# Design review: a minibinder against a Eubacteriales helix-turn-helix protein

Target sequence: MRAAYERFKCLLDEQHVSAYKVAKDTGLTSTLFSEWKKGKSSPKVDKLLILSNYFNVPLEYFIAPAEKSIS

Starting binder sequence: NFFKEYLKNMSFSEVADYVFMAIDVLFTKVKDISRKEKVEIIKEMLEIAVEKPDAKIKDLKELLDWFDVELDEEDAEELKKVVEKKIKELEQ

The two are predicted to dock like this:
């Protein structure tokens, strides 16, 4: 389940920015976003905190528990 | 032509931001045009970006990575060719 990534994508759309711009503004790497998108790994809490501060949302916005329920 | 005029005075970084915003919009919200047409629109913007005088090899190489983030392999490969051509020019 990729709820955190989908929430990140929603923020990009809502605030009219690209992941490219977010990475440039925060110092996060393209590898982080590539692996997140592909489901190979997820950002750790320190990276999610950077994103939460960037978008001015609570950290909980991203760290909701992984669920196996129907989306 | 509107894209060329609008983007003419922007820096490499600013045009690159627009390229990636356009990728997101075209591939998530626009359904009326073909995938090939979407790629051609992005390619036109990208050609403007890579010709900016402040475009450095390091920045161009980062674009290659970002196309893999934002696009399926097939579409990314077509856009990468534009950037790789410019990198090759600058390395000569």
């Amino acid at each position: 389940m990729r709820a955190a990534y989908e929430r990140f994508k929603c923020l990009l759309d809502e605030q009219h920015v690209s992941a490219y711009k977010v990475a440039k503004d925060t110092g996060l790497t393209s590898t982080l976003f590539s692996e997140w998108k592909k489901g190979k790994s997820s950002p750790k809490v320190d990276k999610l905190l950077i994103l939460s501060n960037y978008f001015n949302v609570p950290l909980e916005y991203f760290i909701a528990p992984a669920e196996k329920s129907i989306s | 032509n509107f894209f060329k005029e609008y983007l003419k005075n922007m820096s490499f970084s600013e045009v690159a931001d627009y390229v990636f915003m356009a990728i997101d919009v075209l591939f998530t919200k626009v359904k009326d045009i073909s995938r090939k047409e979407k790629v051609e629109i992005i390619k036109e913007m990208l050609e403007i970006a890579v010709e900016k005088p402040d475009a450095k090899i390091k920045d161009l190489k980062e674009l290659l990575d970002w196309f893999d983030v934002e696009l399926d392999e097939e579409d990314a490969e077509e856009l990468k060719k534009v950037v790789e051509k410019k990198i090759k020019e600058l390395e000569q």

The target was a helix-turn-helix protein from Eubacteriales, possibly one domain of a longer chain. The 92-residue minibinder met it with helices 2 and 4, at a largely helical site around target Tyr20.

From binder helix 2, Ala16 and Phe20 lay against target Tyr20, Asp17 rested on target Lys21, and Asp24 paired with target Lys9. From binder helix 4, Leu63 also reached the tyrosine, Trp66 covered it and several neighbors, and Val69 met target Ser30, Ser34 and Lys37.

All structures and binding outcomes here are computational estimates, and none has been measured. Each mutant was compared with its parent, the best design up to that point.

## Acidic side chains near the target's lysines

The first mutant carried E70D in binder helix 4, where Glu70 had only grazed target Ala19 and Lys37. Predicted affinity stayed about the same, and the parent was kept. The shorter Asp70 formed a salt bridge with target Lys37, and binder Asp17 gained a hydrogen bond to the backbone of target Ser18. Such polar contacts may have returned little more than the cost of removing water from them.

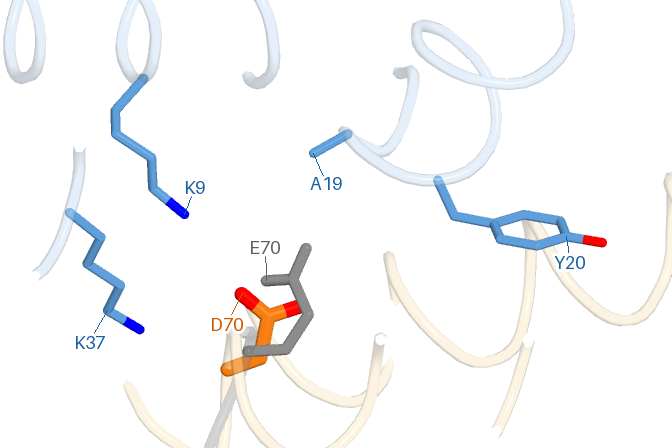
E70D beside target Lys9, Ala19, Tyr20 and Lys37, with the old side chain in gray, the new one in orange and target residues in blue. Throughout, dashed lines are the polar contacts of just the one model drawn; some don't hold up in repeat predictions, and the text doesn't count them.

D24N neutralized a helix 2 aspartate that had formed a salt bridge with target Lys9 while lying near the like charge of target Asp13. The calculation showed no clear preference, so the substitution was not retained. Asn24 lightly touched target Leu12, Asp13 and Val17. Binder Asp17 gained a salt bridge with target Lys24, and binder Glu70 hydrogen-bonded to the target backbone at Ala19 and Tyr20. Removing an attraction and a repulsion together may have evened out.

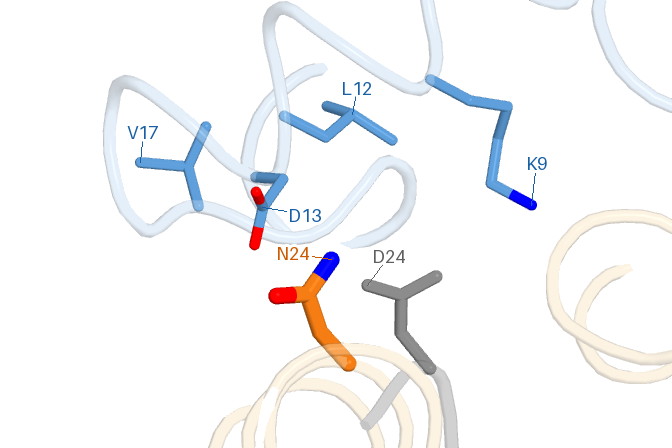
D24N with target Lys9, Leu12, Asp13 and Val17.

## The surfaces facing target Tyr20 and Ser30

F20V replaced the binder ring resting against target Tyr20 with a small, branched side chain. This mutant was predicted to bind more weakly. It could not be placed reliably on the target, so its contacts were unknown, but valine probably lacked the reach and flat surface to cover the tyrosine.

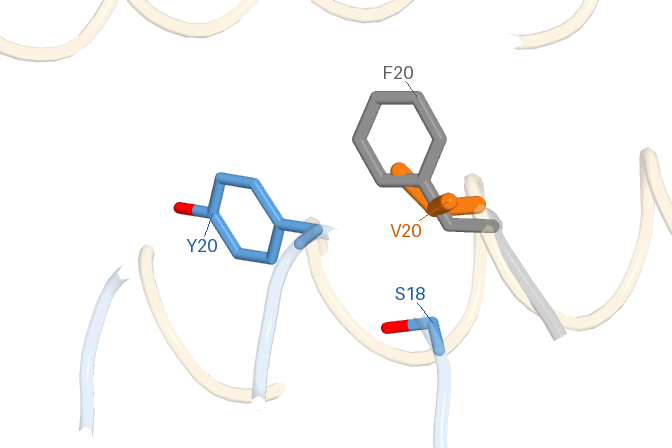
F20V beside target Ser18 and Tyr20.

In helix 4, D65R reversed the charge of a residue that had only brushed target Ser30. Predicted affinity rose, and this mutant became the parent. Arg65 made the same faint contact, and the changes appeared on helix 2. Binder Asp17 gained salt bridges with target Lys21 and Lys24, the backbone of binder Ser13 hydrogen-bonded to target Lys24, and binder Asp24 lost its bridge to target Lys9. The new charge may have altered how the binder sat, since the local contact did not explain the gain.

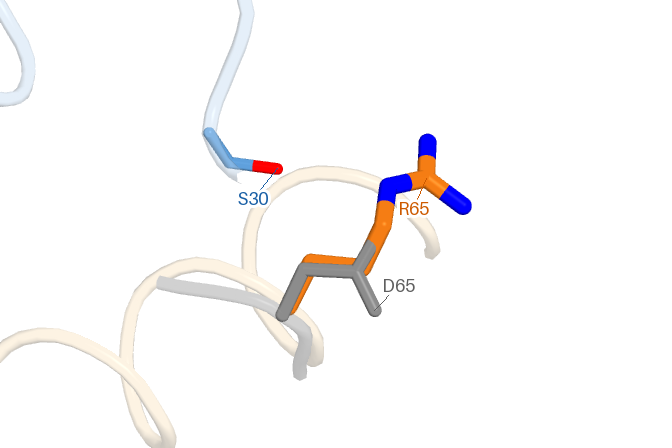
D65R next to target Ser30.

The next mutant combined F20T, at the ring against target Tyr20, with R65L, at the arginine grazing target Ser30. The calculation strongly disfavored the pair and gave no dependable binding arrangement. Loss of the ring was a plausible cause given F20V, although the two substitutions could not be separated.

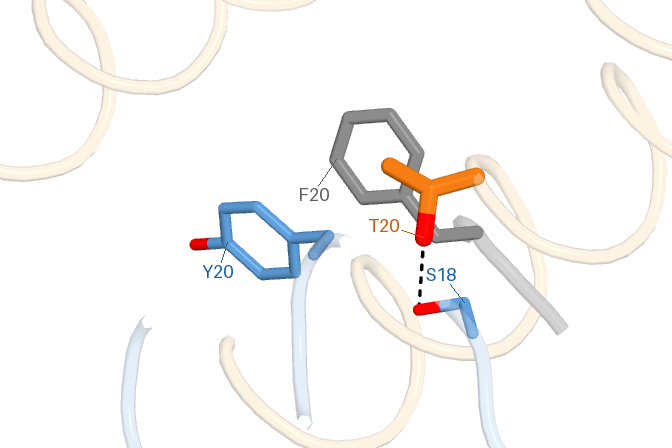
F20T with target Ser18 and Tyr20.

## Around the target's His16 to Tyr20 segment

E70D was tried again, now on the Arg65 parent, where Glu70 lightly touched target Lys9, Ala19, Tyr20 and Lys37. Here it was predicted to impair binding. Asp70 kept only a marginal contact with target Lys37, suggesting that the shorter side chain fell short of useful partners in this arrangement.

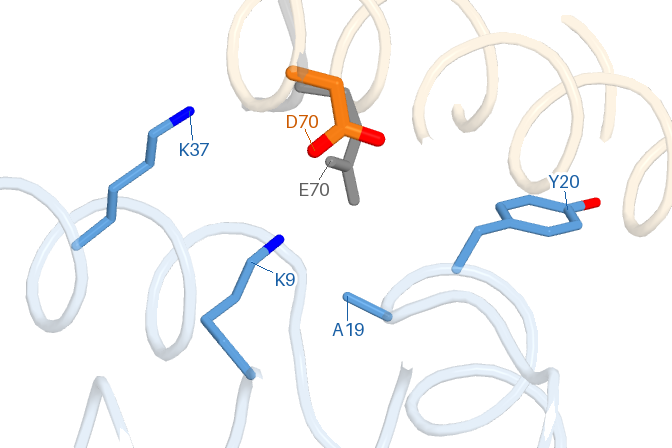
E70D on the Arg65 parent, with target Lys9, Ala19, Tyr20 and Lys37.

Another mutant paired E70D with D24P. Binder Glu70 had the same loose contacts, while binder Asp24 skimmed target Val17 and Ser18. Predicted affinity rose sharply, and both substitutions joined Arg65 in the new parent.

Pro24 nestled against the target loop of His16, Val17 and Ser18. Asp70 lay against target Ser18 and Ala19 and hydrogen-bonded to the backbone of Ala19 and Tyr20. Those residues begin a target helix, where exposed amide groups suit a carboxylate. The backbone of binder Phe20 gained a hydrogen bond to target Ser18. Binder Asp17 no longer leaned on target Lys21, instead lying against Lys24 and hydrogen-bonding to Tyr20. Binder Ser13 lost its bond to target Lys24, and binder Ala16 drew away from the tyrosine.

Because E70D alone had been disfavored on the same parent, proline probably reseated the binder so that the aspartate could reach the target backbone. D24P was never tested alone.

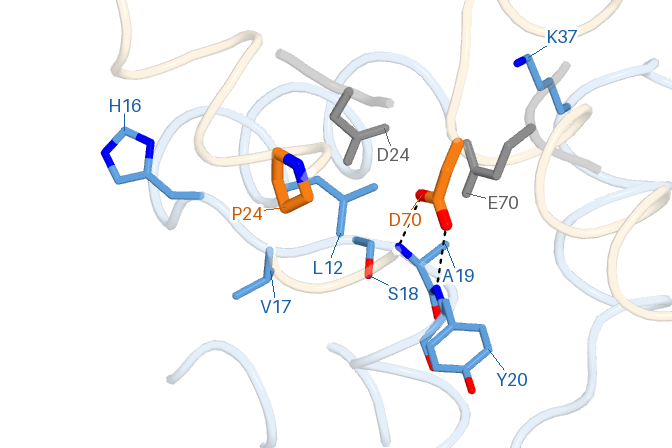
D24P and E70D with target residues including His16, Val17, Ser18, Ala19 and Tyr20.

## Helix 2 against target Ser18 and Tyr20

F20I altered a residue that now lay against target Ser18 and Tyr20, with a backbone hydrogen bond to the serine. The mutant was predicted to bind far more weakly. Ile20 still met the tyrosine but lost both interactions with the serine, and binder Asp17 no longer rested on target Lys24. Hydrophobicity alone seemed unable to replace the ring's shape.

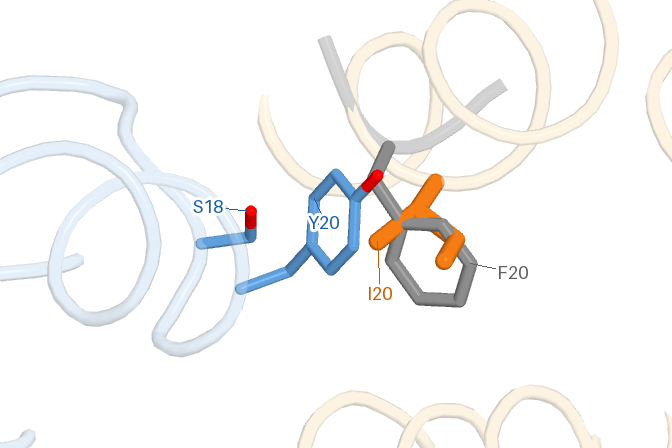
F20I beside target Ser18 and Tyr20.

F20L changed the same ring, together with R65S at an arginine that by now hydrogen-bonded to target Ser30 and lay along Ser30 and Ser34. Predicted affinity fell steeply. Leu20 kept only its contact with target Tyr20, and Ser65 only the hydrogen bond. Binder Pro24 and Thr28 lost interactions with target His16, as did binder Asp17 its close fit against target Lys24. Both smaller side chains could have loosened the interface, so neither could be blamed alone.

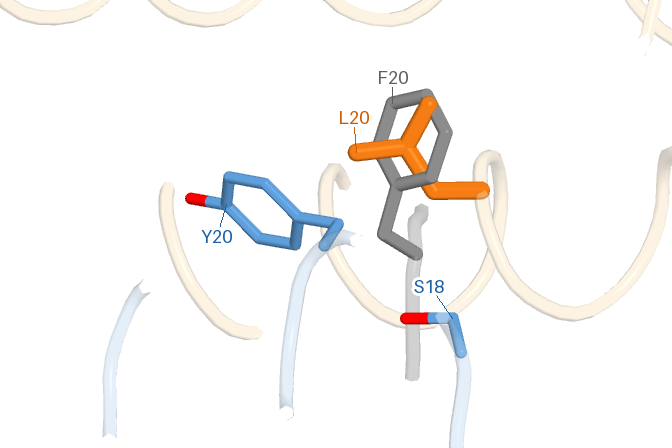
F20L with target Ser18 and Tyr20.

F20H put a smaller, polar ring where phenylalanine had met target Ser18 and Tyr20. It was disfavored by the calculation. His20 preserved the backbone hydrogen bond and the tyrosine contact but no longer fitted closely against the serine, and binder Asp17 again eased off target Lys24. The loss was milder than with isoleucine, perhaps because a flat ring retained part of the fit.

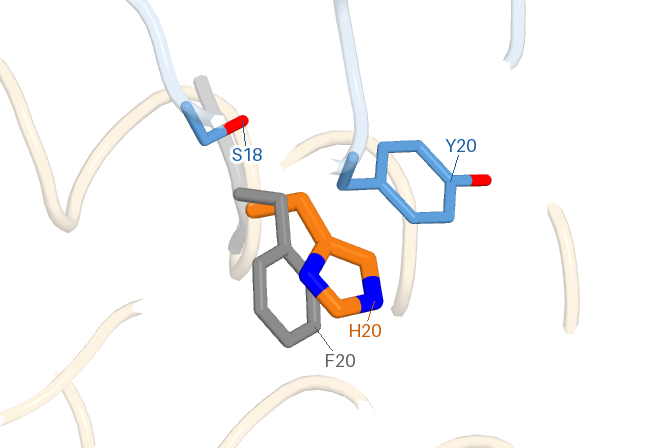
F20H next to target Ser18 and Tyr20.

## Helix 4 across the target's helices

V69T introduced a hydroxyl at a valine that touched target Phe33 and Ser34 and made a backbone hydrogen bond to target Lys37. Predicted affinity fell. Thr69 kept that bond and the Phe33 contact but lost Ser34. With the two side chains so similar in size, the added polarity was the likely cost.

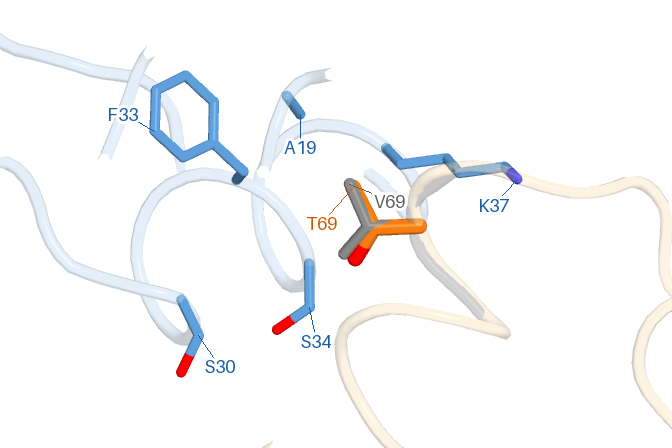
V69T among target Ala19, Ser30, Phe33, Ser34 and Lys37.

Binder Trp66 spanned target Ala19, Tyr20, Ala23, Thr29, Ser30 and Phe33. Its substitution, W66L, was predicted to impair binding. Leucine reached only Ala19, Tyr20 and Ser30 on the target. Binder Val69 traded its backbone bond from target Lys37 to Lys9 and met target Ala19, while binder Ala16 regained target Tyr20 and binder Glu62 lost its bond to target Ser30. These adjustments apparently did not make up for the broad indole surface.

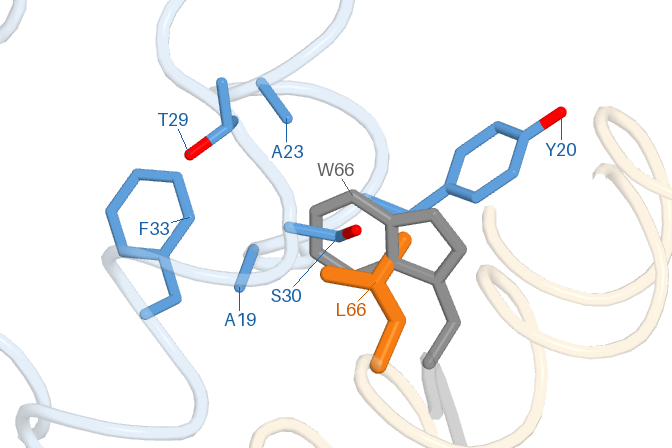
W66L with target Ala19, Tyr20, Ala23, Thr29, Ser30 and Phe33.

D70M removed the carboxylate bonded to the target backbone at Ala19 and Tyr20. A large fall in predicted affinity followed, and no trustworthy model of the complex emerged. Methionine is longer and a poor hydrogen-bond acceptor, so it probably could not cap the target helix.

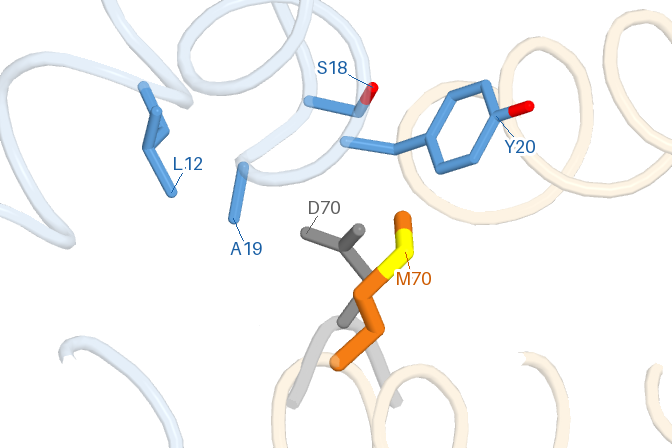
D70M beside target Leu12, Ser18, Ala19 and Tyr20.

## The Tyr20 patch and its margins

F20V was repeated on the current parent, whose Phe20 engaged both target Ser18 and Tyr20. It was strongly disfavored by the calculation. Its placement was again uncertain, but the larger penalty suggested that the ring mattered more in the reseated interface.

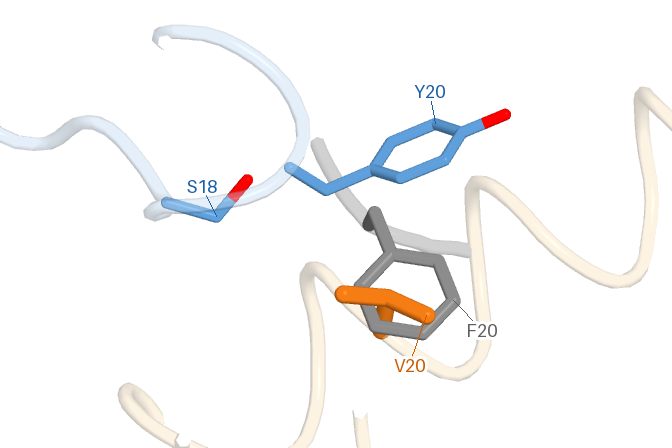
F20V on the Pro24 parent, with target Ser18 and Tyr20.

E62W and D70N together replaced two acids: binder Glu62, which hydrogen-bonded to target Ser30, and binder Asp70, which bonded to the target backbone. This mutant was predicted to bind much more weakly, and its position on the target was unresolved. Neutral asparagine may have capped the helix less well, or tryptophan may have crowded the edge of the site. Neither was tested alone.

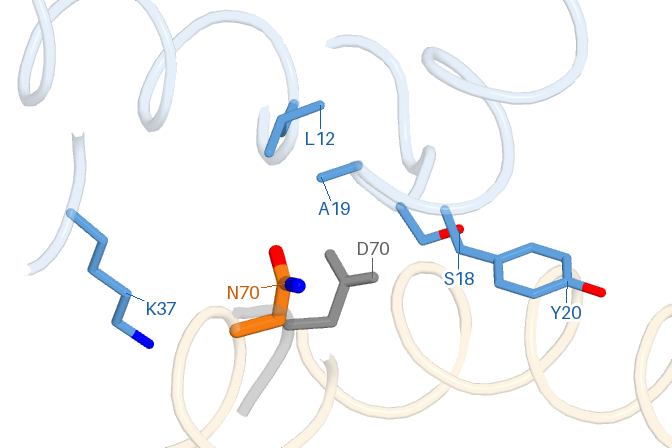
D70N laid onto the parent's pose, with target Leu12, Ser18, Ala19, Tyr20 and Lys37.

A16G, at an alanine just brushing target Tyr20, was combined with F20L, at the ring meeting target Ser18 and Tyr20. Predicted affinity fell. Gly16 made no consistent contact, and Leu20 kept only the tyrosine. Binder Met21 gained contacts with target Tyr20 and Lys21, while binder Asp17 lost its close fit against target Lys24. The pattern resembled other replacements of Phe20, though glycine could also have destabilized helix 2.

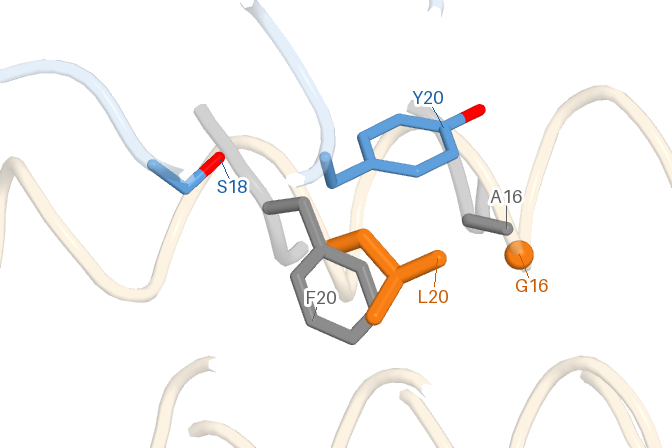
A16G and F20L beside target Ser18 and Tyr20.

## The whole interface

The best design overall carried D24P, D65R and E70D. It was predicted to bind far more tightly than the starting binder, and its interface was modelled with confidence.

Final binder sequence: NFFKEYLKNMSFSEVADYVFMAIPVLFTKVKDISRKEKVEIIKEMLEIAVEKPDAKIKDLKELLRWFDVDLDEEDAEELKKVVEKKIKELEQ

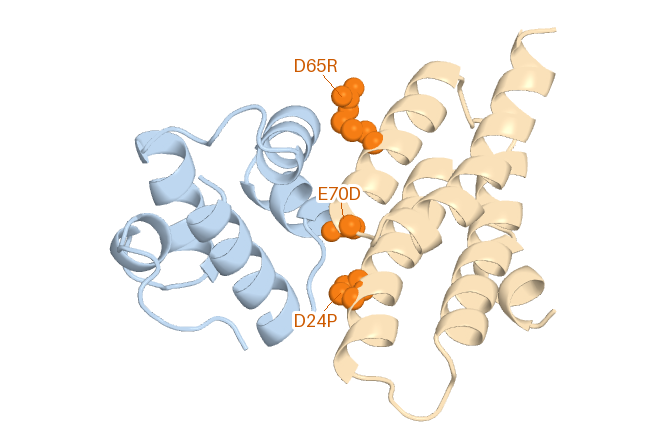
The final complex, with the target in pale blue, the binder in pale orange and the side chains changed by D24P, D65R and E70D as orange spheres.

The predictions favored aromatic cover around target Tyr20, supplied by phenylalanine at binder position 20 and tryptophan at 66, with nonpolar valine at 69 against target Phe33. They also favored proline at binder position 24 against the target's His16 to Ser18 loop, together with aspartate at 70 to cap the following target helix. Arginine was preferred over aspartate at binder position 65, near target Ser30 and Ser34. Binder Asp17 against target Tyr20 and Lys24, Thr28 against target His16, and backbone bonds to target Lys37 supported the modelled interface but were not tested directly.

The calculations argued against smaller or branched side chains at binder position 20, leucine at 66, a hydroxyl at 69 and loss of the carboxylate at 70. Aspartate at 70 was favored only alongside Pro24, so the predictions support carrying those two together.